This site asks a binder to handle a good deal of charge with little hydrophobic surface to hold. Its helices and adjoining loops are rich in aspartate and glutamate, mixed with basic side chains, methionine and phenylalanine. Polar groups covered by a binder give up water and generally need new partners in return.

The target is a putative enzyme from the Terrabacteria group, annotated as altering gene expression, and the binder is a 126-residue nanobody. All structures and binding outcomes here are computed predictions, and none comes from an assay.

Target sequence: MYNVPQAIGPYSPYRKAGTLLFTSGQLPIDPETNELEDTFTDQCKRSLMNIQSILEKENLKMEDVIKTTVLLKDLSDFDEVNRLFEDFFEEPYPARTAFEVSKLPKNAMIEIEAIAFLK

Starting nanobody: QVQLVETGGGLVQPGGSLRLSCTASGFKFDLNAMNWVRQAPGKGLEWLSGIIGPGGITYYADSVKGRFTISRDNAKNTLYLQMNSLQPDDTAVYFCAKSRPYRPRWMGDLGNIEYWGQGTQVTVSS

Folding the sequences together gives this model.
Amino acid sequence: MYNVPQAIGPYSPYRKAGTLLFTSGQLPIDPETNELEDTFTDQCKRSLMNIQSILEKENLKMEDVIKTTVLLKDLSDFDEVNRLFEDFFEEPYPARTAFEVSKLPKNAMIEIEAIAFLK
Amino acid sequence: QVQLVETGGGLVQPGGSLRLSCTASGFKFDLNAMNWVRQAPGKGLEWLSGIIGPGGITYYADSVKGRFTISRDNAKNTLYLQMNSLQPDDTAVYFCAKSRPYRPRWMGDLGNIEYWGQGTQVTVSS
């Protein structure tokens, strides 16, 4: 069984409603060490893998993701997000909102949330 | 520098078992897809198995499904291949490989491999 990232406050890692599953924003925290990954590339990979781990608890796959929201500390990293999305998703890609924020928890460089279709 | 070092190859009788190991360094091990690939004498490269994600989602080529088991120990940065019911046509150099994360439709695509180990010889013979 895959580790689900531990909640660090009064929120659920995910919730289900009707035919939809909603994840919390996934920080790039290694669930084994509870530490952020070092580089932007590794942080983006970790956030996406944490989403994947959540989906697997409900027997879903990344292809069931229909929407992502990507919070970035620095929008100049957007090309790397695109490259990594090509590794983790396939057509049809999930709909996506991405924008720059002034600060993320734990001084992370990225946070990603997802909405997936159950089934 | 990325380094992948395979060990555990050798001579084994038909029907026997062997466990290969690959020690990795120079990258965050559990964030990357890891693969086993072999090359039999005079043949092309054949992808055998892959593992991705911290929890270890595994994939297998039909030729080895049920006989080979890929696993890893993230604390030791070590990838394993347990090979059972070995036959002479399993004789090959076995490579450990690091690849981009991949999806089912990319499973077995050698073009996604970023780094290769040096290989370890497995010989299945009476």

Numbering runs sequentially along each chain and follows no antibody scheme. Each candidate is made from, and compared with, the best nanobody so far, which I call the reference.

## Candidate 1: R100K and Y102F

The predicted verdict on R100K with Y102F is neutral. In CDR3, R100 forms a salt bridge with target D87, whereas lysine only grazes it. At 102, tyrosine's glancing contact with D87 gives way to phenylalanine resting on target F88. A loss and a gain may be cancelling, and neither mutation is kept.

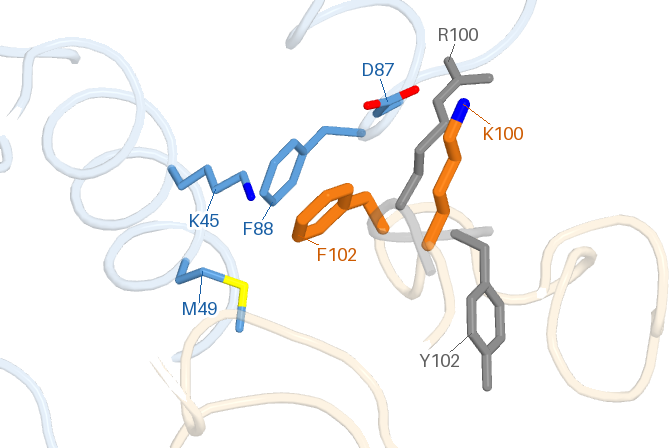
R100K and Y102F near target K45, M49, D87 and F88, with old side chains gray, new ones orange and target residues blue. Throughout, dashed lines are the polar contacts of just the one model drawn; the text counts only contacts that most of the models share.

## Candidate 2: G55F

If G55F is made, the nanobody is expected to bind worse. This CDR2 glycine has no lasting contact with the target, and with phenylalanine the complex cannot be placed reliably. The loop may need glycine's small size or backbone freedom. G55 stays.

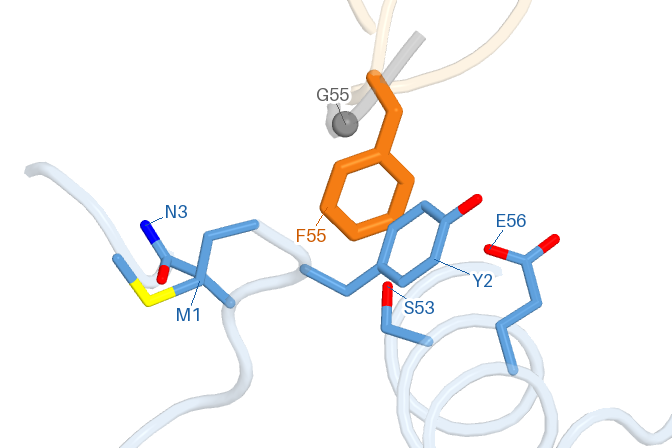
G55F with target Y2, S53 and E56.

## Candidate 3: N32Y

Predicted binding after N32Y is much weaker. In CDR1, N32 hydrogen-bonds to target K45, while the tyrosine variant has no well-defined binding mode. A long aromatic side chain probably cannot put an acceptor where the short amide does, so the reference keeps N32.

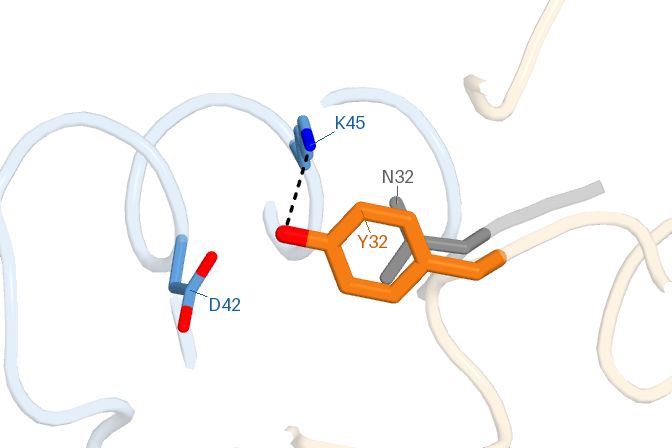
N32Y beside target D42 and K45.

## Candidate 4: P101K and W106Y

As far as modelled binding goes, P101K with W106Y is strongly detrimental. In the reference CDR3, P101 lies against target D87 and F88, and W106 against D87. The double mutant's position is too uncertain to interpret, and neither mutation can be blamed alone. The pair is dropped.

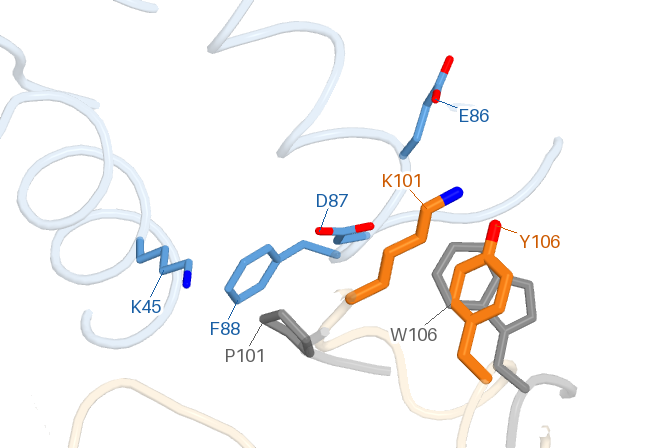
P101K and W106Y overlaid on the reference pose, with target K45, E86, D87 and F88.

## Candidate 5: Y102N

With the Y102N variant, the prediction is that it binds better. Where tyrosine only brushes target D87, asparagine hydrogen-bonds to target Q52 and sits against F88, and its backbone pairs with that of D87. The smaller polar residue may let CDR3 settle closer. In CDR2, P54 picks up target Q52 and S53, while I57 leaves target E56. This becomes the reference.

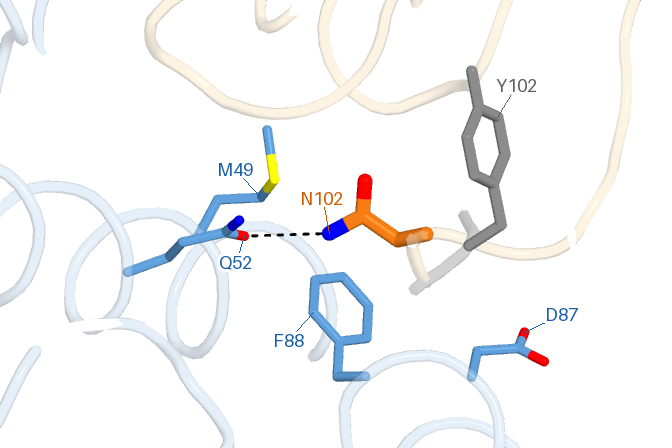
Y102N among target M49, Q52, D87 and F88.

## Candidate 6: R100N and N102H

Together, R100N and N102H make the nanobody bind far worse in the model. They remove the arginine paired with target D87 and the amide bonded to target Q52, and no dependable arrangement emerges. Relieving the repulsion between R100 and target R83 apparently does not compensate. Either mutation could be responsible, and both are discarded.

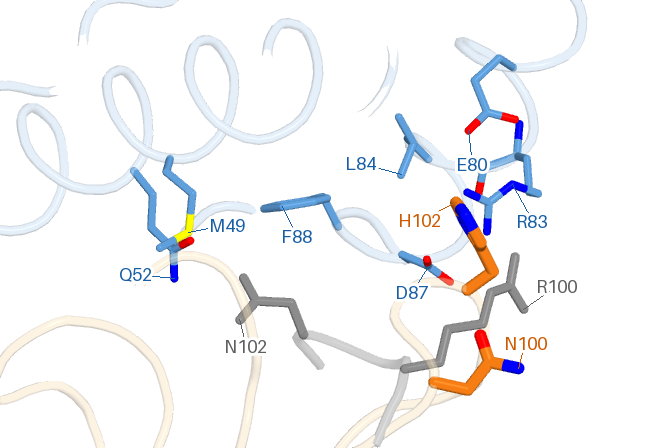
R100N and N102H overlaid on the reference pose, with target Q52, R83, D87 and F88.

## Candidate 7: P54S

For P54S, the computed verdict is a large loss. This CDR2 proline rests along a target helix at M49, Q52, S53 and E56, and with serine the docking becomes uncertain. Serine offers less nonpolar surface and a looser backbone, either of which could matter. P54 is retained.

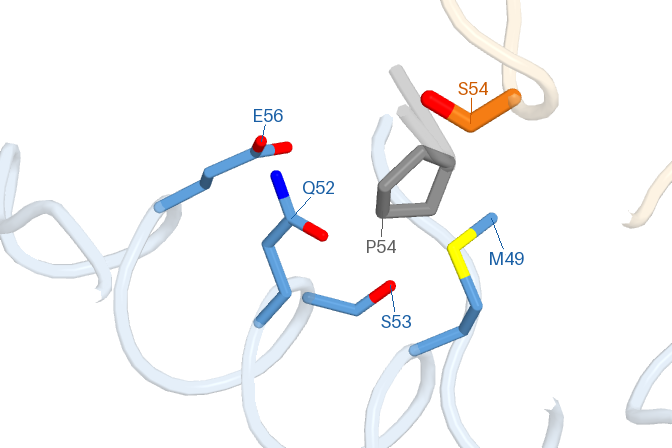
P54S overlaid on the reference pose, with target M49, Q52, S53 and E56.

## Candidate 8: P54M

If P54M is introduced, predicted binding is far worse. Proline's seat on the helix again gives way to an ill-defined complex. Since a larger nonpolar residue fails as a small polar one does, I suspect the ring's shape and rigidity are what count. The reference stands.

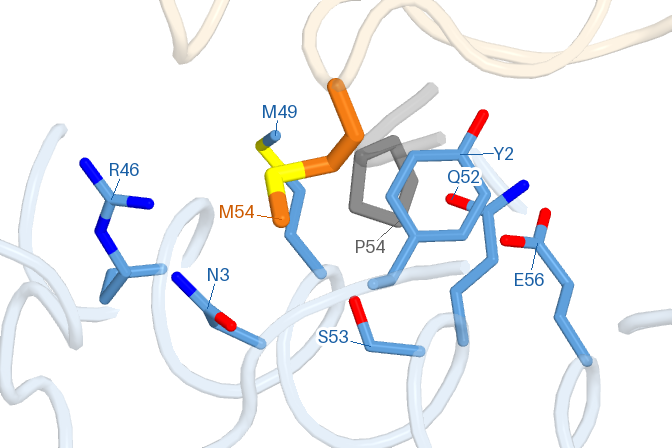
P54M near target M49, Q52, S53 and E56.

## Candidate 9: F29V and R103I

Modelled binding after F29V and R103I is stronger. Neither residue at CDR1 position 29 holds a contact with the target. In CDR3, R103 hydrogen-bonds to the backbone of target E86 and F89 and lies against D87 and E90, whereas isoleucine simply leans on E90. Binder K98 also comes near the like-charged target K45. These contacts do not explain the gain, and the credit cannot be divided here. Both mutations enter the reference.

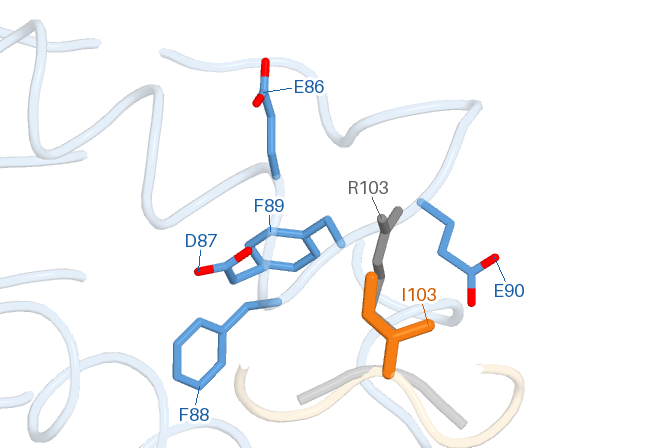
R103I along target E86, D87, F88, F89 and E90.

## Candidate 10: L31Y

For predicted binding, L31Y is highly detrimental. In CDR1, L31 nestles among target D42, K45, R46 and M49, presumably using the aliphatic stems of the charged residues. The tyrosine variant finds no convincing placement, suggesting that its rigid ring fits this surface poorly. Leucine stays.

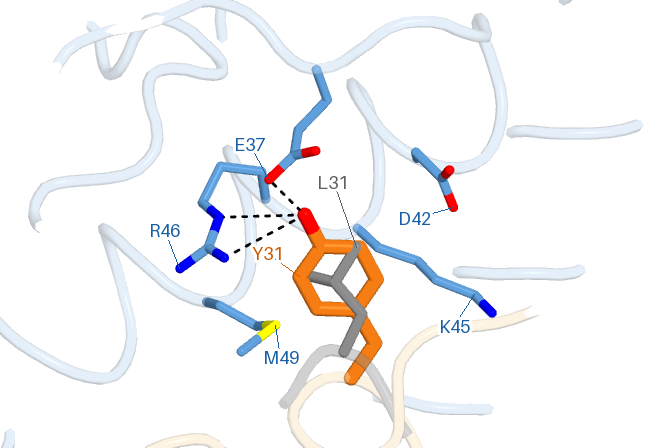
L31Y with target E37, D42, K45, R46 and M49.

## Candidate 11: P101K

Here is the prediction for P101K alone: it binds far better. Proline's packing against target D87 and F88 is exchanged for a hydrogen bond to the backbone of target E86, and a positive charge plausibly suits this acidic stretch. Binder N102 regains its backbone bond to D87, absent in the current reference, and W106 bonds to target E90, while L31 loses target M49.

This is the new reference. The contrast with candidate 4 casts suspicion on W106Y, but positions 29, 102 and 103 have also changed, so lysine may depend on its new surroundings.

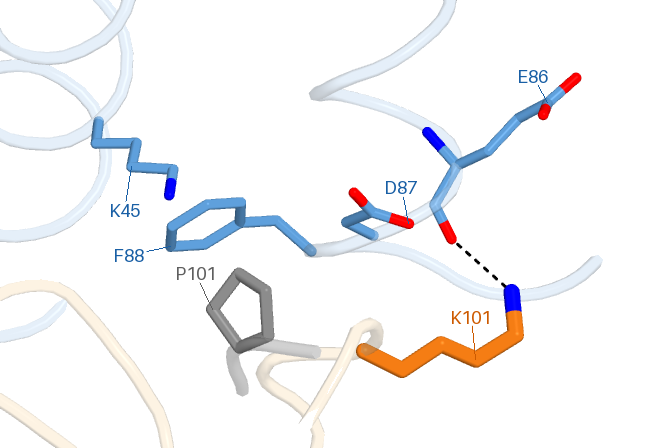
P101K near target K45, E86, D87 and F88.

## Candidate 12: L31F

L31F makes the nanobody a much poorer binder in the prediction. Phenylalanine keeps leucine's contacts with target D42, K45 and R46 and adds E37 and M49. However, binder K28 loses its salt bridge to target D30 and its packing against E37. The ring seems to gain surface at its neighbour's expense, and it is not kept.

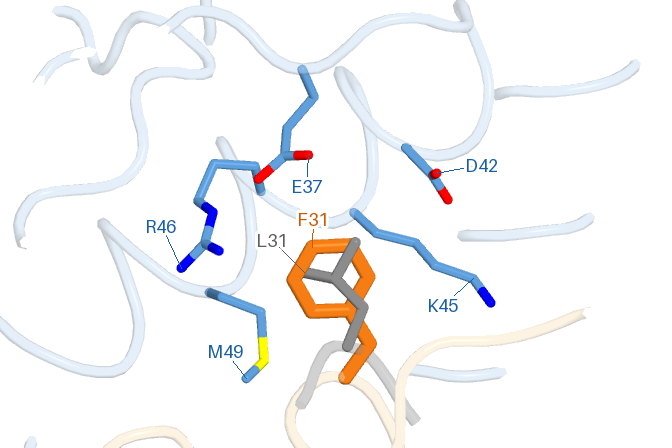
L31F among target E37, D42, K45, R46 and M49.

## Candidate 13: I103R

The modelled verdict on reverting with I103R is a large loss. Isoleucine now lies along target D87, F88, F89 and E90. Arginine keeps all but D87, forms salt bridges with target E63 and E90, and bonds to the F88 backbone. Meanwhile binder K101 loses its bond to target E86, which may outweigh those solvent-exposed pairings. I103 stays, now with evidence of its own value in this background.

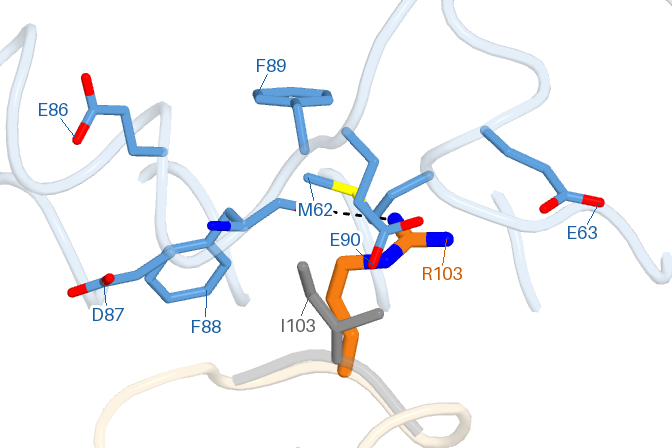
I103R with target E63 and E86 through E90.

## Candidate 14: L31I

If L31I is made, the nanobody is predicted to bind far worse. Isoleucine touches target D42, K45 and R46 as leucine does, and adds M49, so the contacts offer no clear explanation. Branching next to the backbone may strain the fit of CDR1. The reference keeps leucine.

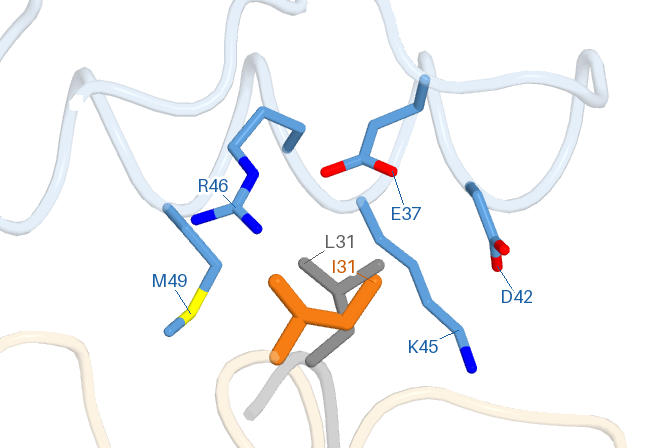
L31I beside target D42, K45, R46 and M49.

## Candidate 15: I103T

Computed binding after I103T is much weaker. Threonine stays against target F88 and hydrogen-bonds to E90, and binder W106 gains packing on E90, but isoleucine's broad coverage from D87 to E90 is gone. Taken with arginine, this suggests that nonpolar fit matters more here than polar bonds. I103 is retained.

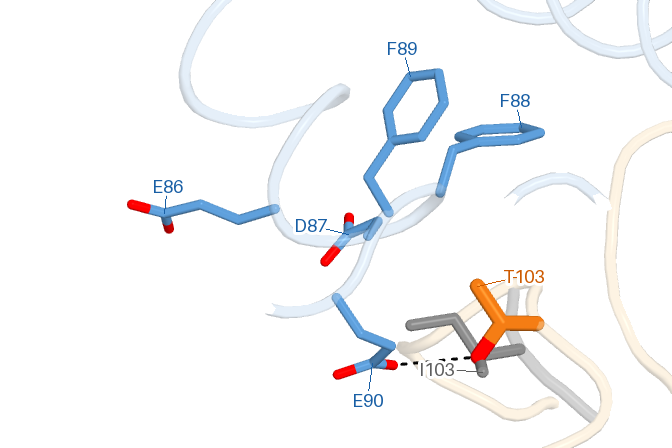
I103T along target E86 through E90.

## Candidate 16: G53E

As far as predicted binding goes, G53E is neutral. This CDR2 glycine skims target M49 and Q52, while glutamate settles against M49. Binder L31 also reaches M49, but K28 gives up its salt bridge to target D30 and its packing on E37. The changes may offset each other, and the reference is unchanged.

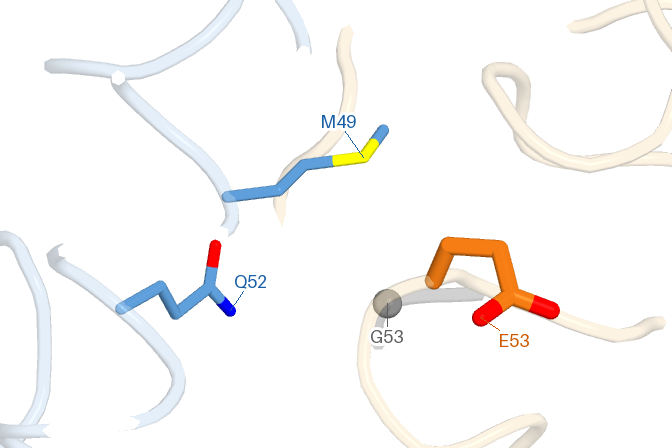
G53E near target M49 and Q52.

## Candidate 17: R105Q

As for the R105Q variant, it is expected to bind worse. In CDR3, R105 lies against target E90 and forms a salt bridge with it. Glutamine preserves the packing but supplies only a neutral hydrogen bond, so the missing charge is the likely cost. R105 stays.

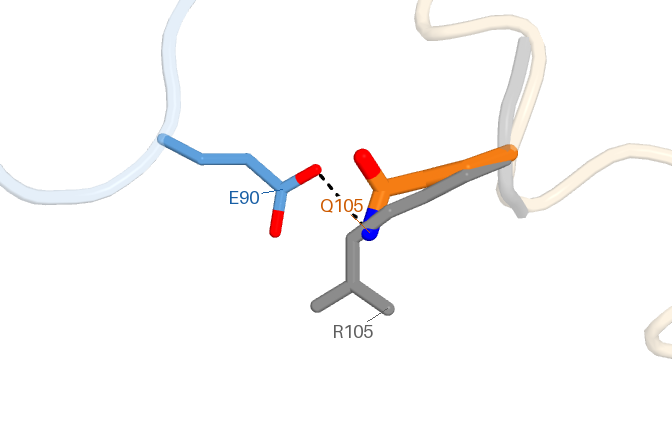
R105Q beside target E90.

## The best design and what the target favors

Candidate 11 is the best of the series. It carries F29V, P101K, Y102N and R103I, and is predicted to bind far better than the start, with a confidently modelled interface.

Final nanobody: QVQLVETGGGLVQPGGSLRLSCTASGFKVDLNAMNWVRQAPGKGLEWLSGIIGPGGITYYADSVKGRFTISRDNAKNTLYLQMNSLQPDDTAVYFCAKSRKNIPRWMGDLGNIEYWGQGTQVTVSS

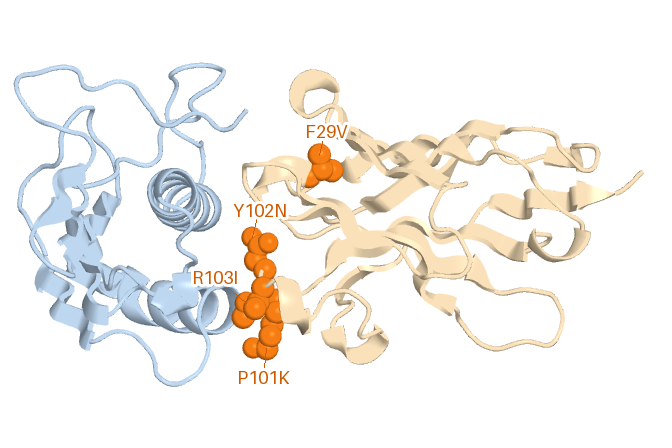
The final complex, with the target pale blue, the binder pale orange and side chains that differ from the start as orange spheres.

The predictions favor a CDR3 that meets target E86 through E90 with positive charge, backbone hydrogen bonds and nonpolar packing. Binder R100 and R105 pair with target D87 and E90, K101 and the compact N102 engage the target backbone, and W106 bonds to E90. At 103, isoleucine is preferred to arginine or threonine despite the acidic surroundings.

Along the target helix from D42 to S53, the models favor precise shape in the binder: leucine at 31, a short amide at 32 facing target K45, and proline at 54, with glycine beside it at 55. Binder K28 adds salt bridges to target D30 and E37, and binder D30 pairs with target R46.

They argue against the aromatic replacements tried at 31, 32 and 55, isoleucine at 31, serine or methionine at 54, and removing the charge at 105. Extra contacts alone are a poor guide to predicted binding here, so it is worth checking what a residue's neighbours lose when it changes.